Scientist: What is the target, and where does the binder sit?

Colleague: It is shikimate kinase from Alphaproteobacteria. The site is mostly helical, combining nonpolar side chains with polar and charged ones. Every structure and binding effect described here is a computed prediction, not a measurement.

Scientist: The target sequence is: MSESPQPKRRRPPRRAASRTTERPVDRPNDRAAPRPDLILPPRVENAREPTIVLVGLMGVGKTTIGRRLAARLRLGFVDTDREIERASGMSIPEIFARFGEAHFRDGERRVIRRLLQGRRVVLATGGGAFMDEETRALILARATAVWLDADLDVLAERVSRRQGTRPLLTGADPRTVLGELAAVRNPIYALAPVHVRSEPLPHEATVTAILKAMRR

The starting 63-residue minibinder is: MSEEEKREKAVELAKEIIKYLKEHDGGNESSQFLISELEKALENGSSYEGFKPLFSFFKLLYF

The predicted pose of the binder on its target:
Amino acid sequence: MSESPQPKRRRPPRRAASRTTERPVDRPNDRAAPRPDLILPPRVENAREPTIVLVGLMGVGKTTIGRRLAARLRLGFVDTDREIERASGMSIPEIFARFGEAHFRDGERRVIRRLLQGRRVVLATGGGAFMDEETRALILARATAVWLDADLDVLAERVSRRQGTRPLLTGADPRTVLGELAAVRNPIYALAPVHVRSEPLPHEATVTAILKAMRR
Amino acid sequence: MSEEEKREKAVELAKEIIKYLKEHDGGNESSQFLISELEKALENGSSYEGFKPLFSFFKLLYF
Repeated sequence: MSESPQPKRRRPPRRAASRTTERPVDRPNDRAAPRPDLILPPRVENAREPTIVLVGLMGVGKTTIGRRLAARLRLGFVDTDREIERASGMSIPEIFARFGEAHFRDGERRVIRRLLQGRRVVLATGGGAFMDEETRALILARATAVWLDADLDVLAERVSRRQGTRPLLTGADPRTVLGELAAVRNPIYALAPVHVRSEPLPHEATVTAILKAMRR
Repeated sequence: MSEEEKREKAVELAKEIIKYLKEHDGGNESSQFLISELEKALENGSSYEGFKPLFSFFKLLYF
């Protein structure tokens, strides 16, 4: 963006952006056959508890619930869409328009990877992040994914209430649009190990349900 | 800073980014795309404004 472009003149990147896997000493990978990706994620090093990643349709309350969950656990909260915009200095629509979805998803995955390598937090993800197979595998391997699920009536009501008429919902029934999106996405969100129903209110009940579900 | 000075610094930065990507991430599709776009911008004599979104995309990938 504008700013002085001079800050970007520092330069060598801080470190190699991609990690090699050369240091997985003593991994039980001596077997002849590879293991399926559906097997348990590796332990977070040093017995620290893993980051919590909220997935689910837009409007289900990932940001509101995530912020409250983080406060209850005394963790930081990160919204990955805001982090993408901060890191790049571009809005997500600009990234899509200039570079297309495939490059956006790669950037999104890299942001998530960096966040998962850092301090334990609660992450709220954009609705499409878990749809990308590589991002999903990363989340399932390195974090506790929690699917926040809500009835379509709840989602439709929340979308309608947030503004009177949204251009992208003009000319179409919100329940029909959300139902079609849910039909495509919910089977994939269901791959998350923790499922929690997001009730209309109170939000603290949903946070309590998440905590209870994760203790199992 | 003049527009020509901004452009000259952008050209230097673009060349550094291309070198980094080729050395550290050359097999990645986004890195190859970014290398290609930076090379086109250099060849076409783009202004600073033409480089800026490419630098932003580099930041997304690595920062």

What does L13W/F33S do to this first baseline?

Colleague: It is predicted to impair binding severely, leaving no reliable pose. Binder Leu13, in helix 1, has no lasting target contact, while Phe33, in helix 2, lies against target Phe99 and His103. Losing that aromatic packing is a plausible cause, though the bulky tryptophan may contribute.

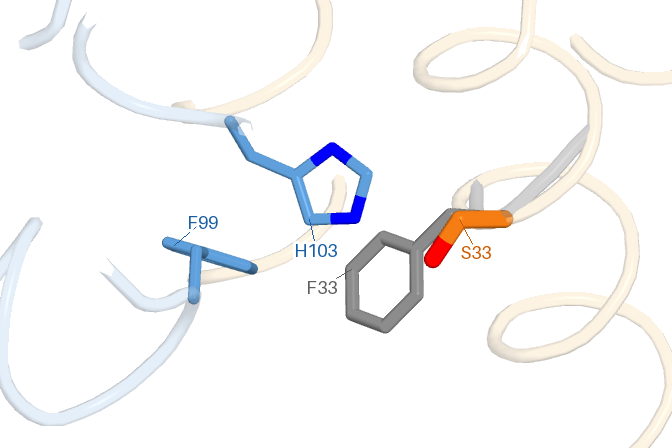
F33S is overlaid on the baseline pose near target Phe99 and His103, with the old side chain gray, the new one orange and target residues blue. Only one of the repeated predictions is pictured each time, with dashes for its possible hydrogen bonds; the text counts only contacts that most of the models share.

Scientist: What about S31G/Y62H?

Colleague: Predicted affinity is essentially unchanged, so the baseline stays. Binder Ser31 and Tyr62 only graze the target. The pose shifts, and new contacts from binder Phe63 may offset the backbone hydrogen bonds that Leu60 and Leu61 lose with target Arg114.

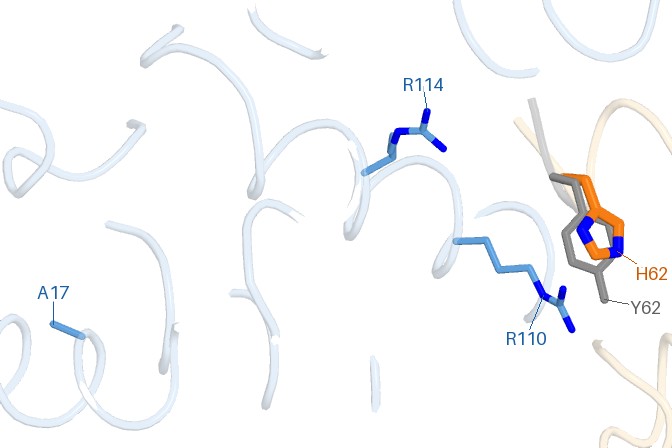
Y62H is shown with target Arg110 and Arg114.

Scientist: And L13G/L60A?

Colleague: That pair is computed to be highly unfavorable, with no dependable pose. From helix 3, binder Leu60 nestles against target Ile84, Ser88, Ile95 and Gly107. Alanine probably underfills this largely nonpolar patch, and glycine could also destabilize helix 1.

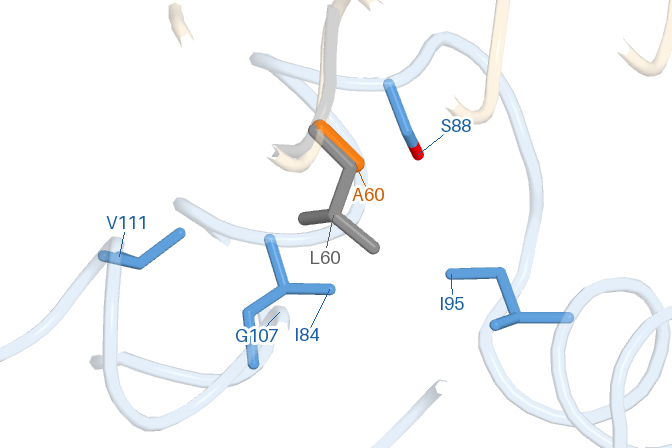
L60A is overlaid on the baseline pose near target Ile84, Ser88, Ile95 and Gly107.

Scientist: How does N28F/F58R fare?

Colleague: It is expected to reduce affinity sharply, and no credible pose emerges. Phenylalanine cannot replace the hydrogen bond from binder loop residue Asn28 to target Arg110. Binder Phe58 has no stable target contact, but arginine there might disturb the fold.

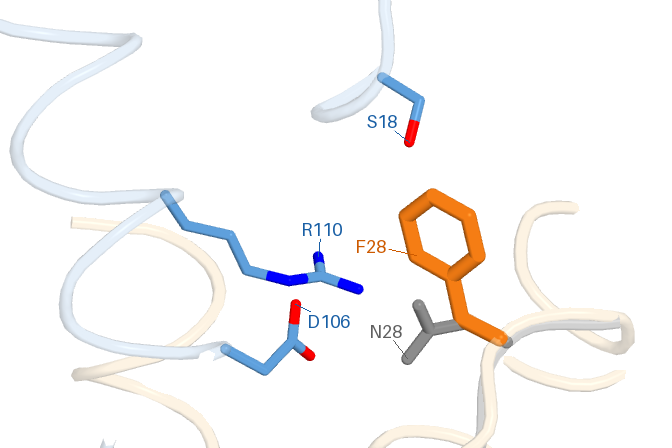
N28F is overlaid on the baseline pose near target Asp106 and Arg110.

Scientist: What happens with S30R?

Colleague: This change alone is predicted to impair binding greatly, leaving the pose uncertain. Binder Ser30, in helix 2, hydrogen-bonds to target His103 and Asp106. Arginine could in principle pair with the aspartate, but it is probably too long for the space.

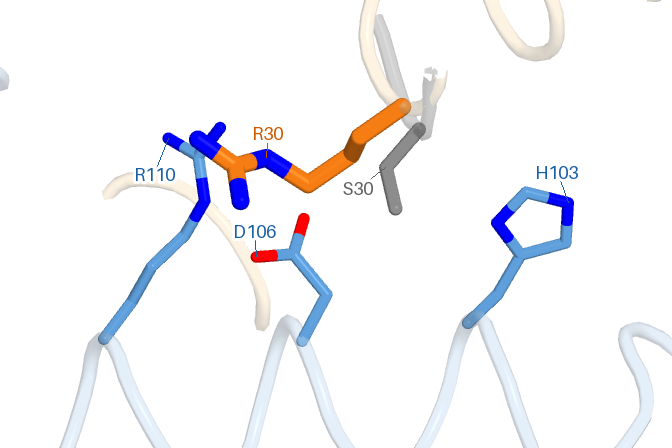
S30R is overlaid on the baseline pose near target His103, Asp106 and Arg110.

Scientist: And K9I/D25S?

Colleague: The variant is computed to be strongly unfavorable. Binder position 9 makes no lasting contact either way, but loop residue Asp25 gives up its salt bridge to target Arg110, and the pose moves. The missing charge pair is the likelier cause.

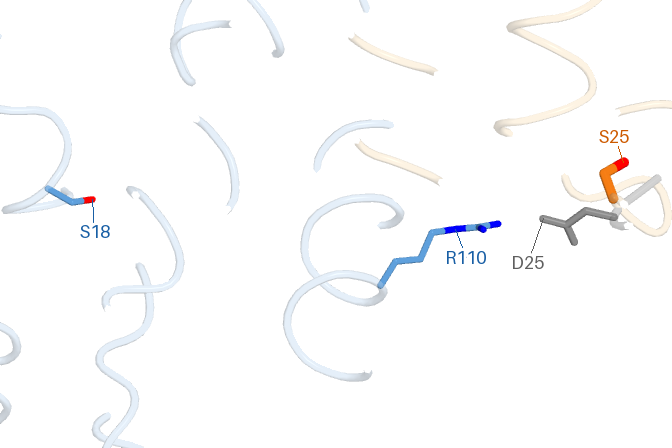
D25S is shown with target Ser18 and Arg110.

Scientist: What does N28S do?

Colleague: It is expected to enhance affinity and becomes the baseline. The pose shifts, and binder Ser28 only brushes target Arg110, where asparagine makes a hydrogen bond. The contacts do not explain the gain, though a smaller residue may suit the loop.

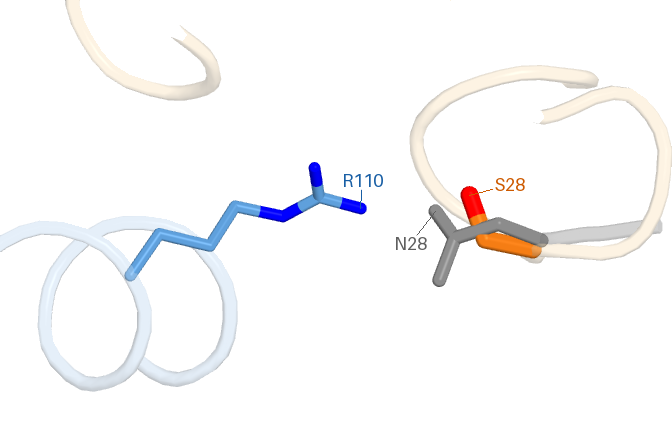
N28S is shown with target Arg110, with the previous binder overlaid on the new pose.

Scientist: How about E29F/P53T?

Colleague: Together they are predicted to impair binding substantially. Binder Phe29 rests on target Ala102 and His103, whereas glutamate hardly touches the target. Thr53 keeps proline's packing on target Arg98, adding a hydrogen bond to it and contact with Phe99. The pose shifts, and these extra contacts leave the loss unexplained.

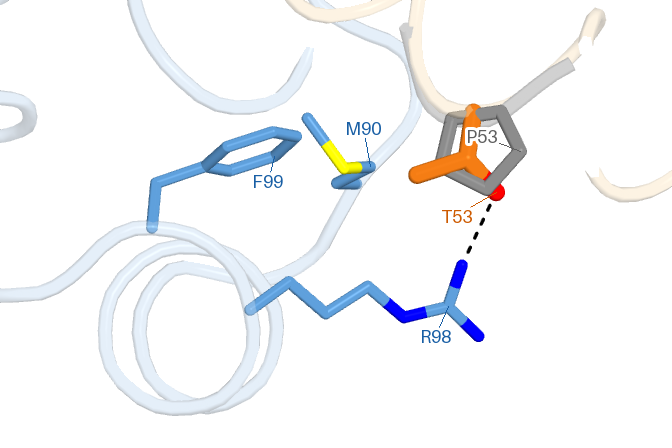
P53T is shown with target Met90, Arg98 and Phe99.

Scientist: And S30T/E37K?

Colleague: This variant is computed to be favorable, and both changes carry forward. Binder Thr30 keeps both hydrogen bonds and adds packing on target His103, plausibly through its extra methyl group. Binder Phe57 picks up target Ile95, while Leu60 trades Ile95 for Val111. Binder position 37 has no persistent contact, but its contribution cannot be separated.

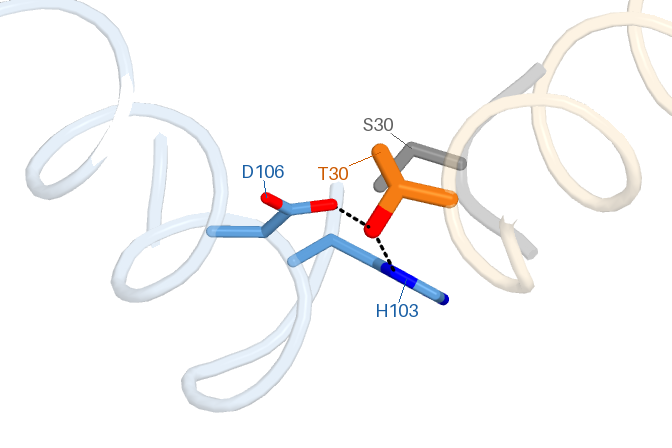
S30T is shown with target His103 and Asp106.

Scientist: What does Y62H do by itself?

Colleague: It is expected to reduce affinity. Binder Tyr62 now lies against target Arg110, which the smaller histidine scarcely reaches. The pose shifts, and binder Leu60 loses target Val111. Tyrosine may matter more here than in the starting design, where it only grazes the arginine.

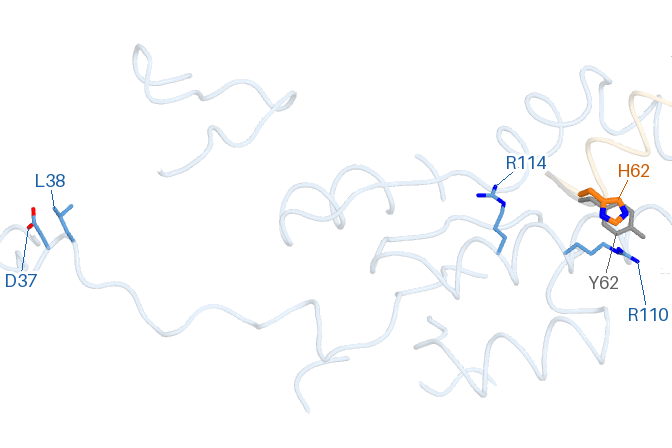
Y62H is shown with target Arg110 and Arg114.

Scientist: What about S56T/L61M?

Colleague: The pair is predicted to impair binding. Both helix 3 positions keep their contacts, including the hydrogen bond from binder residue 56 to the target Ser88 backbone. Thr56 adds packing on Ser88, and Met61 on target Asp106. Nothing in those contacts accounts for the decline.

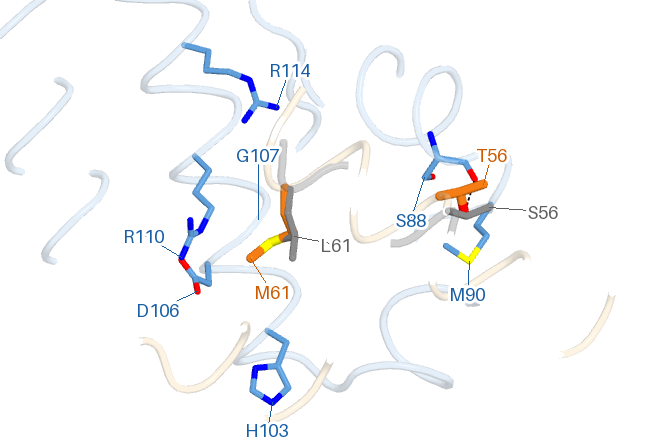
L61M and S56T are shown with target Ser88, Asp106, Arg110 and Arg114.

Scientist: And L61F?

Colleague: That is computed to be very unfavorable. Like leucine, binder Phe61 lies against target Arg110, but the pose shifts and its backbone hydrogen bond to target Arg114 disappears. The rigid ring may push the helix end out of place.

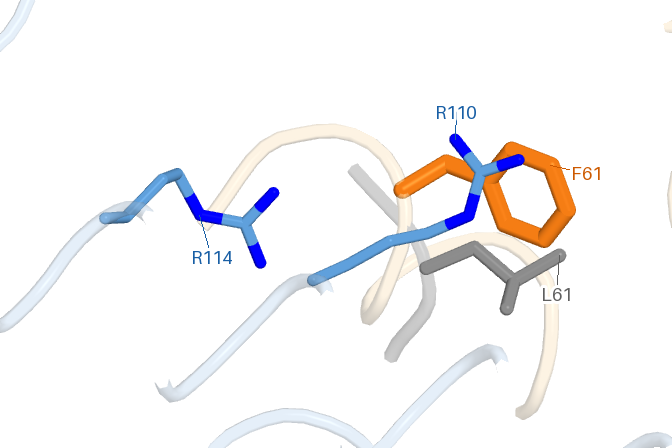
L61F is shown with target Arg110 and Arg114, with the previous binder overlaid on the new pose.

Scientist: How does F33Y/S56I turn out?

Colleague: It is expected to reduce affinity drastically, with no trustworthy pose. Binder Tyr33 would bring a hydroxyl to the packing against target Phe99 and His103. Ile56 would replace serine's hydrogen bond to target Ser88 with branched bulk. Either could be responsible.

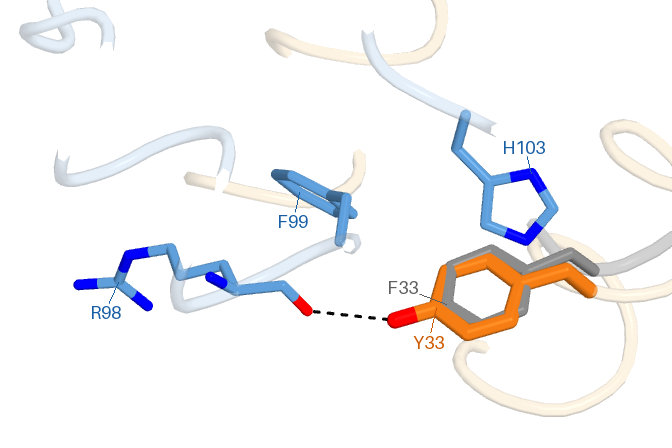
F33Y is shown with target Arg98, Phe99 and His103.

Scientist: And S56G/F63N?

Colleague: These are predicted to improve binding, giving a new baseline. Binder Gly56 loses the hydrogen bond and only skims target Ala87, Ser88 and Met90, while Leu60 loses target Ser88 and Val111. The binder's terminal residue grazes target Arg114 before and after. The contacts offer no explanation, though the variants at position 56 together suggest that small size helps.

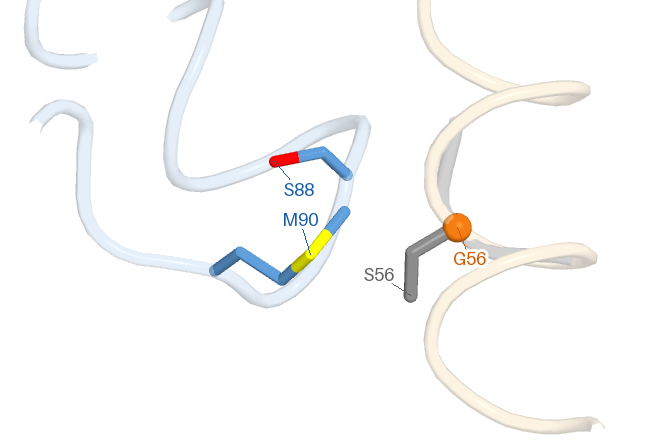
S56G is shown with target Ser88 and Met90, with the previous binder overlaid on the new pose.

Scientist: What about E16I/L60K?

Colleague: The combination is computed to be markedly unfavorable, and the binder adopts a different pose. Its Ile16 meets target Ala97 and Arg98, whereas glutamate only grazes Met1. Binder Lys60 abandons target Ile84, Gly107 and Arg114 for Met58, near the like charge of Arg162. The nonpolar patch probably cannot accommodate a charge.

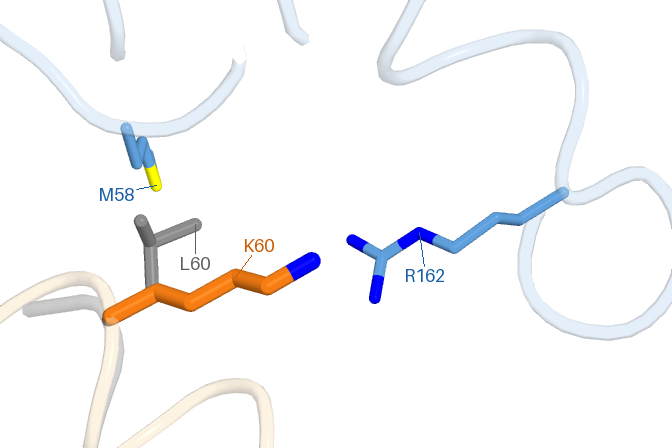
L60K is shown with target Met58 and Arg162, with the previous binder overlaid on the new pose.

Scientist: And F57G/K59P?

Colleague: They are predicted to impair binding heavily, and no convincing pose remains. Glycine removes the binder ring covering target Ile95, Phe99 and His103. Binder Lys59 hardly touches the target, but proline there probably distorts helix 3.

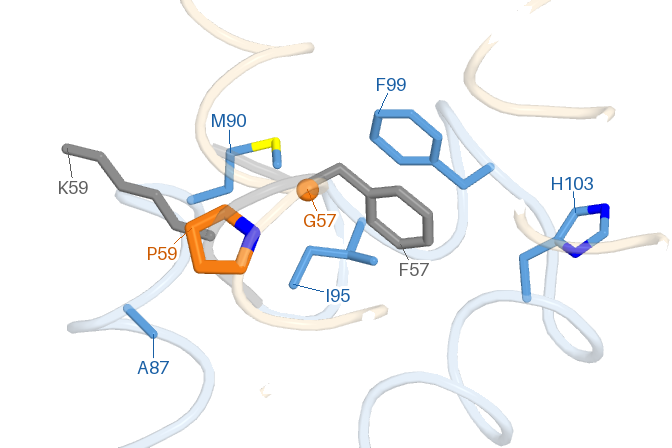
F57G and K59P are overlaid on the baseline pose near target Ala87, Ile95, Phe99 and His103.

Scientist: What does D25K/Y62I do?

Colleague: It is expected to reduce affinity. Target Arg110 loses both its salt bridge with binder Asp25 and the hydrogen bond that Tyr62 now provides. The pose shifts, and binder Leu61 loses its backbone bond to target Arg114. Neither new side chain can accept a hydrogen bond, which may explain the result.

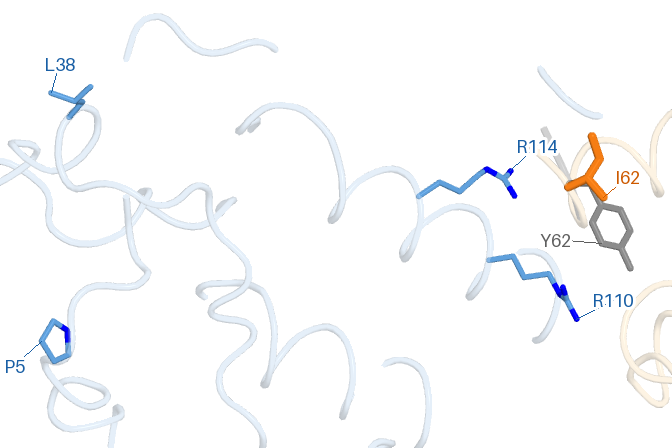
Y62I is shown with target Arg110 and Arg114.

Scientist: And T30E/F58R?

Colleague: That variant is computed to be deeply unfavorable, without a reliable pose. Glutamate would replace binder Thr30's hydroxyl with a longer, negative side chain beside target Asp106. Arginine also replaces binder Phe58, which now rests on target Met1. Both could contribute.

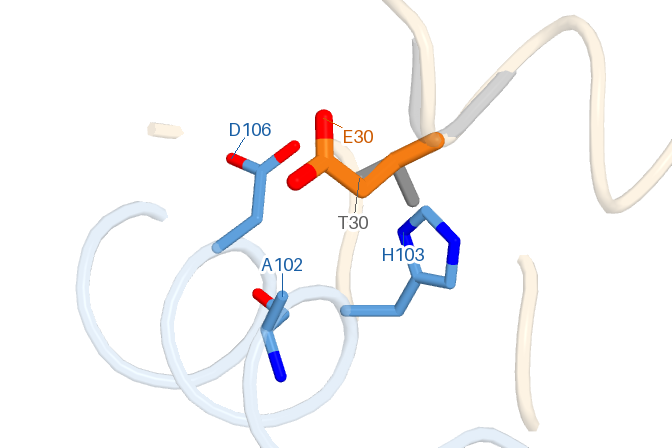
T30E is overlaid on the baseline pose near target Ala102, His103 and Asp106.

Scientist: Which design is best overall?

Colleague: The one carrying N28S/S30T/E37K/S56G/F63N. It is expected to enhance affinity greatly over the start, and its modelled interface is confident.

Its sequence is: MSEEEKREKAVELAKEIIKYLKEHDGGSETSQFLISKLEKALENGSSYEGFKPLFGFFKLLYN

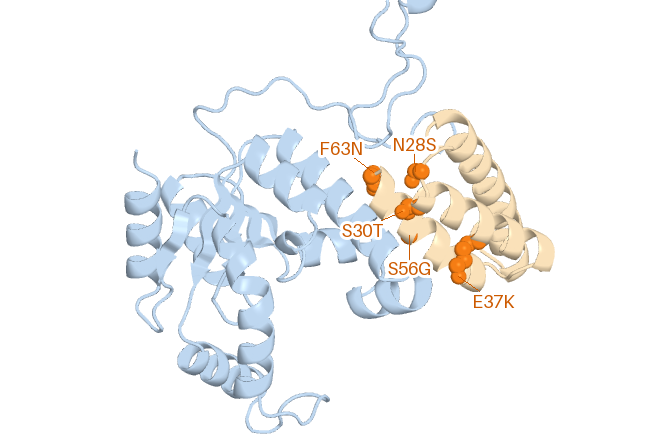
The final complex shows the target in pale blue, the binder in pale orange and side chains that differ from the start as orange spheres.

Scientist: So what does this target want from a binder?

Colleague: The predictions favor a nonpolar center. Binder Phe33, Leu54 and Phe57 gather around target Phe99, Pro53 rests on target Arg98, and Leu60 covers target Ile84 and Gly107. Binder Leu13, Ile17 and Phe58 also meet target Met1, although that chain end may be flexible.

Around the center, they favor a small hydroxyl side chain at binder position 30 for target His103 and Asp106. Target Arg110 is served by binder Asp25, Tyr62 and Ser28, which hydrogen-bonds to it in the final model. Leucine suits binder position 61, whose backbone joins that of Leu60 in bonding to target Arg114, and a small residue appears best at 56.

They disfavor long charged residues at binder position 30, an aromatic ring at 61, losing the acid at 25, and shrinking or adding polarity to the nonpolar center, though much of that evidence comes from paired changes. Extra contacts alone do not ensure better predicted binding.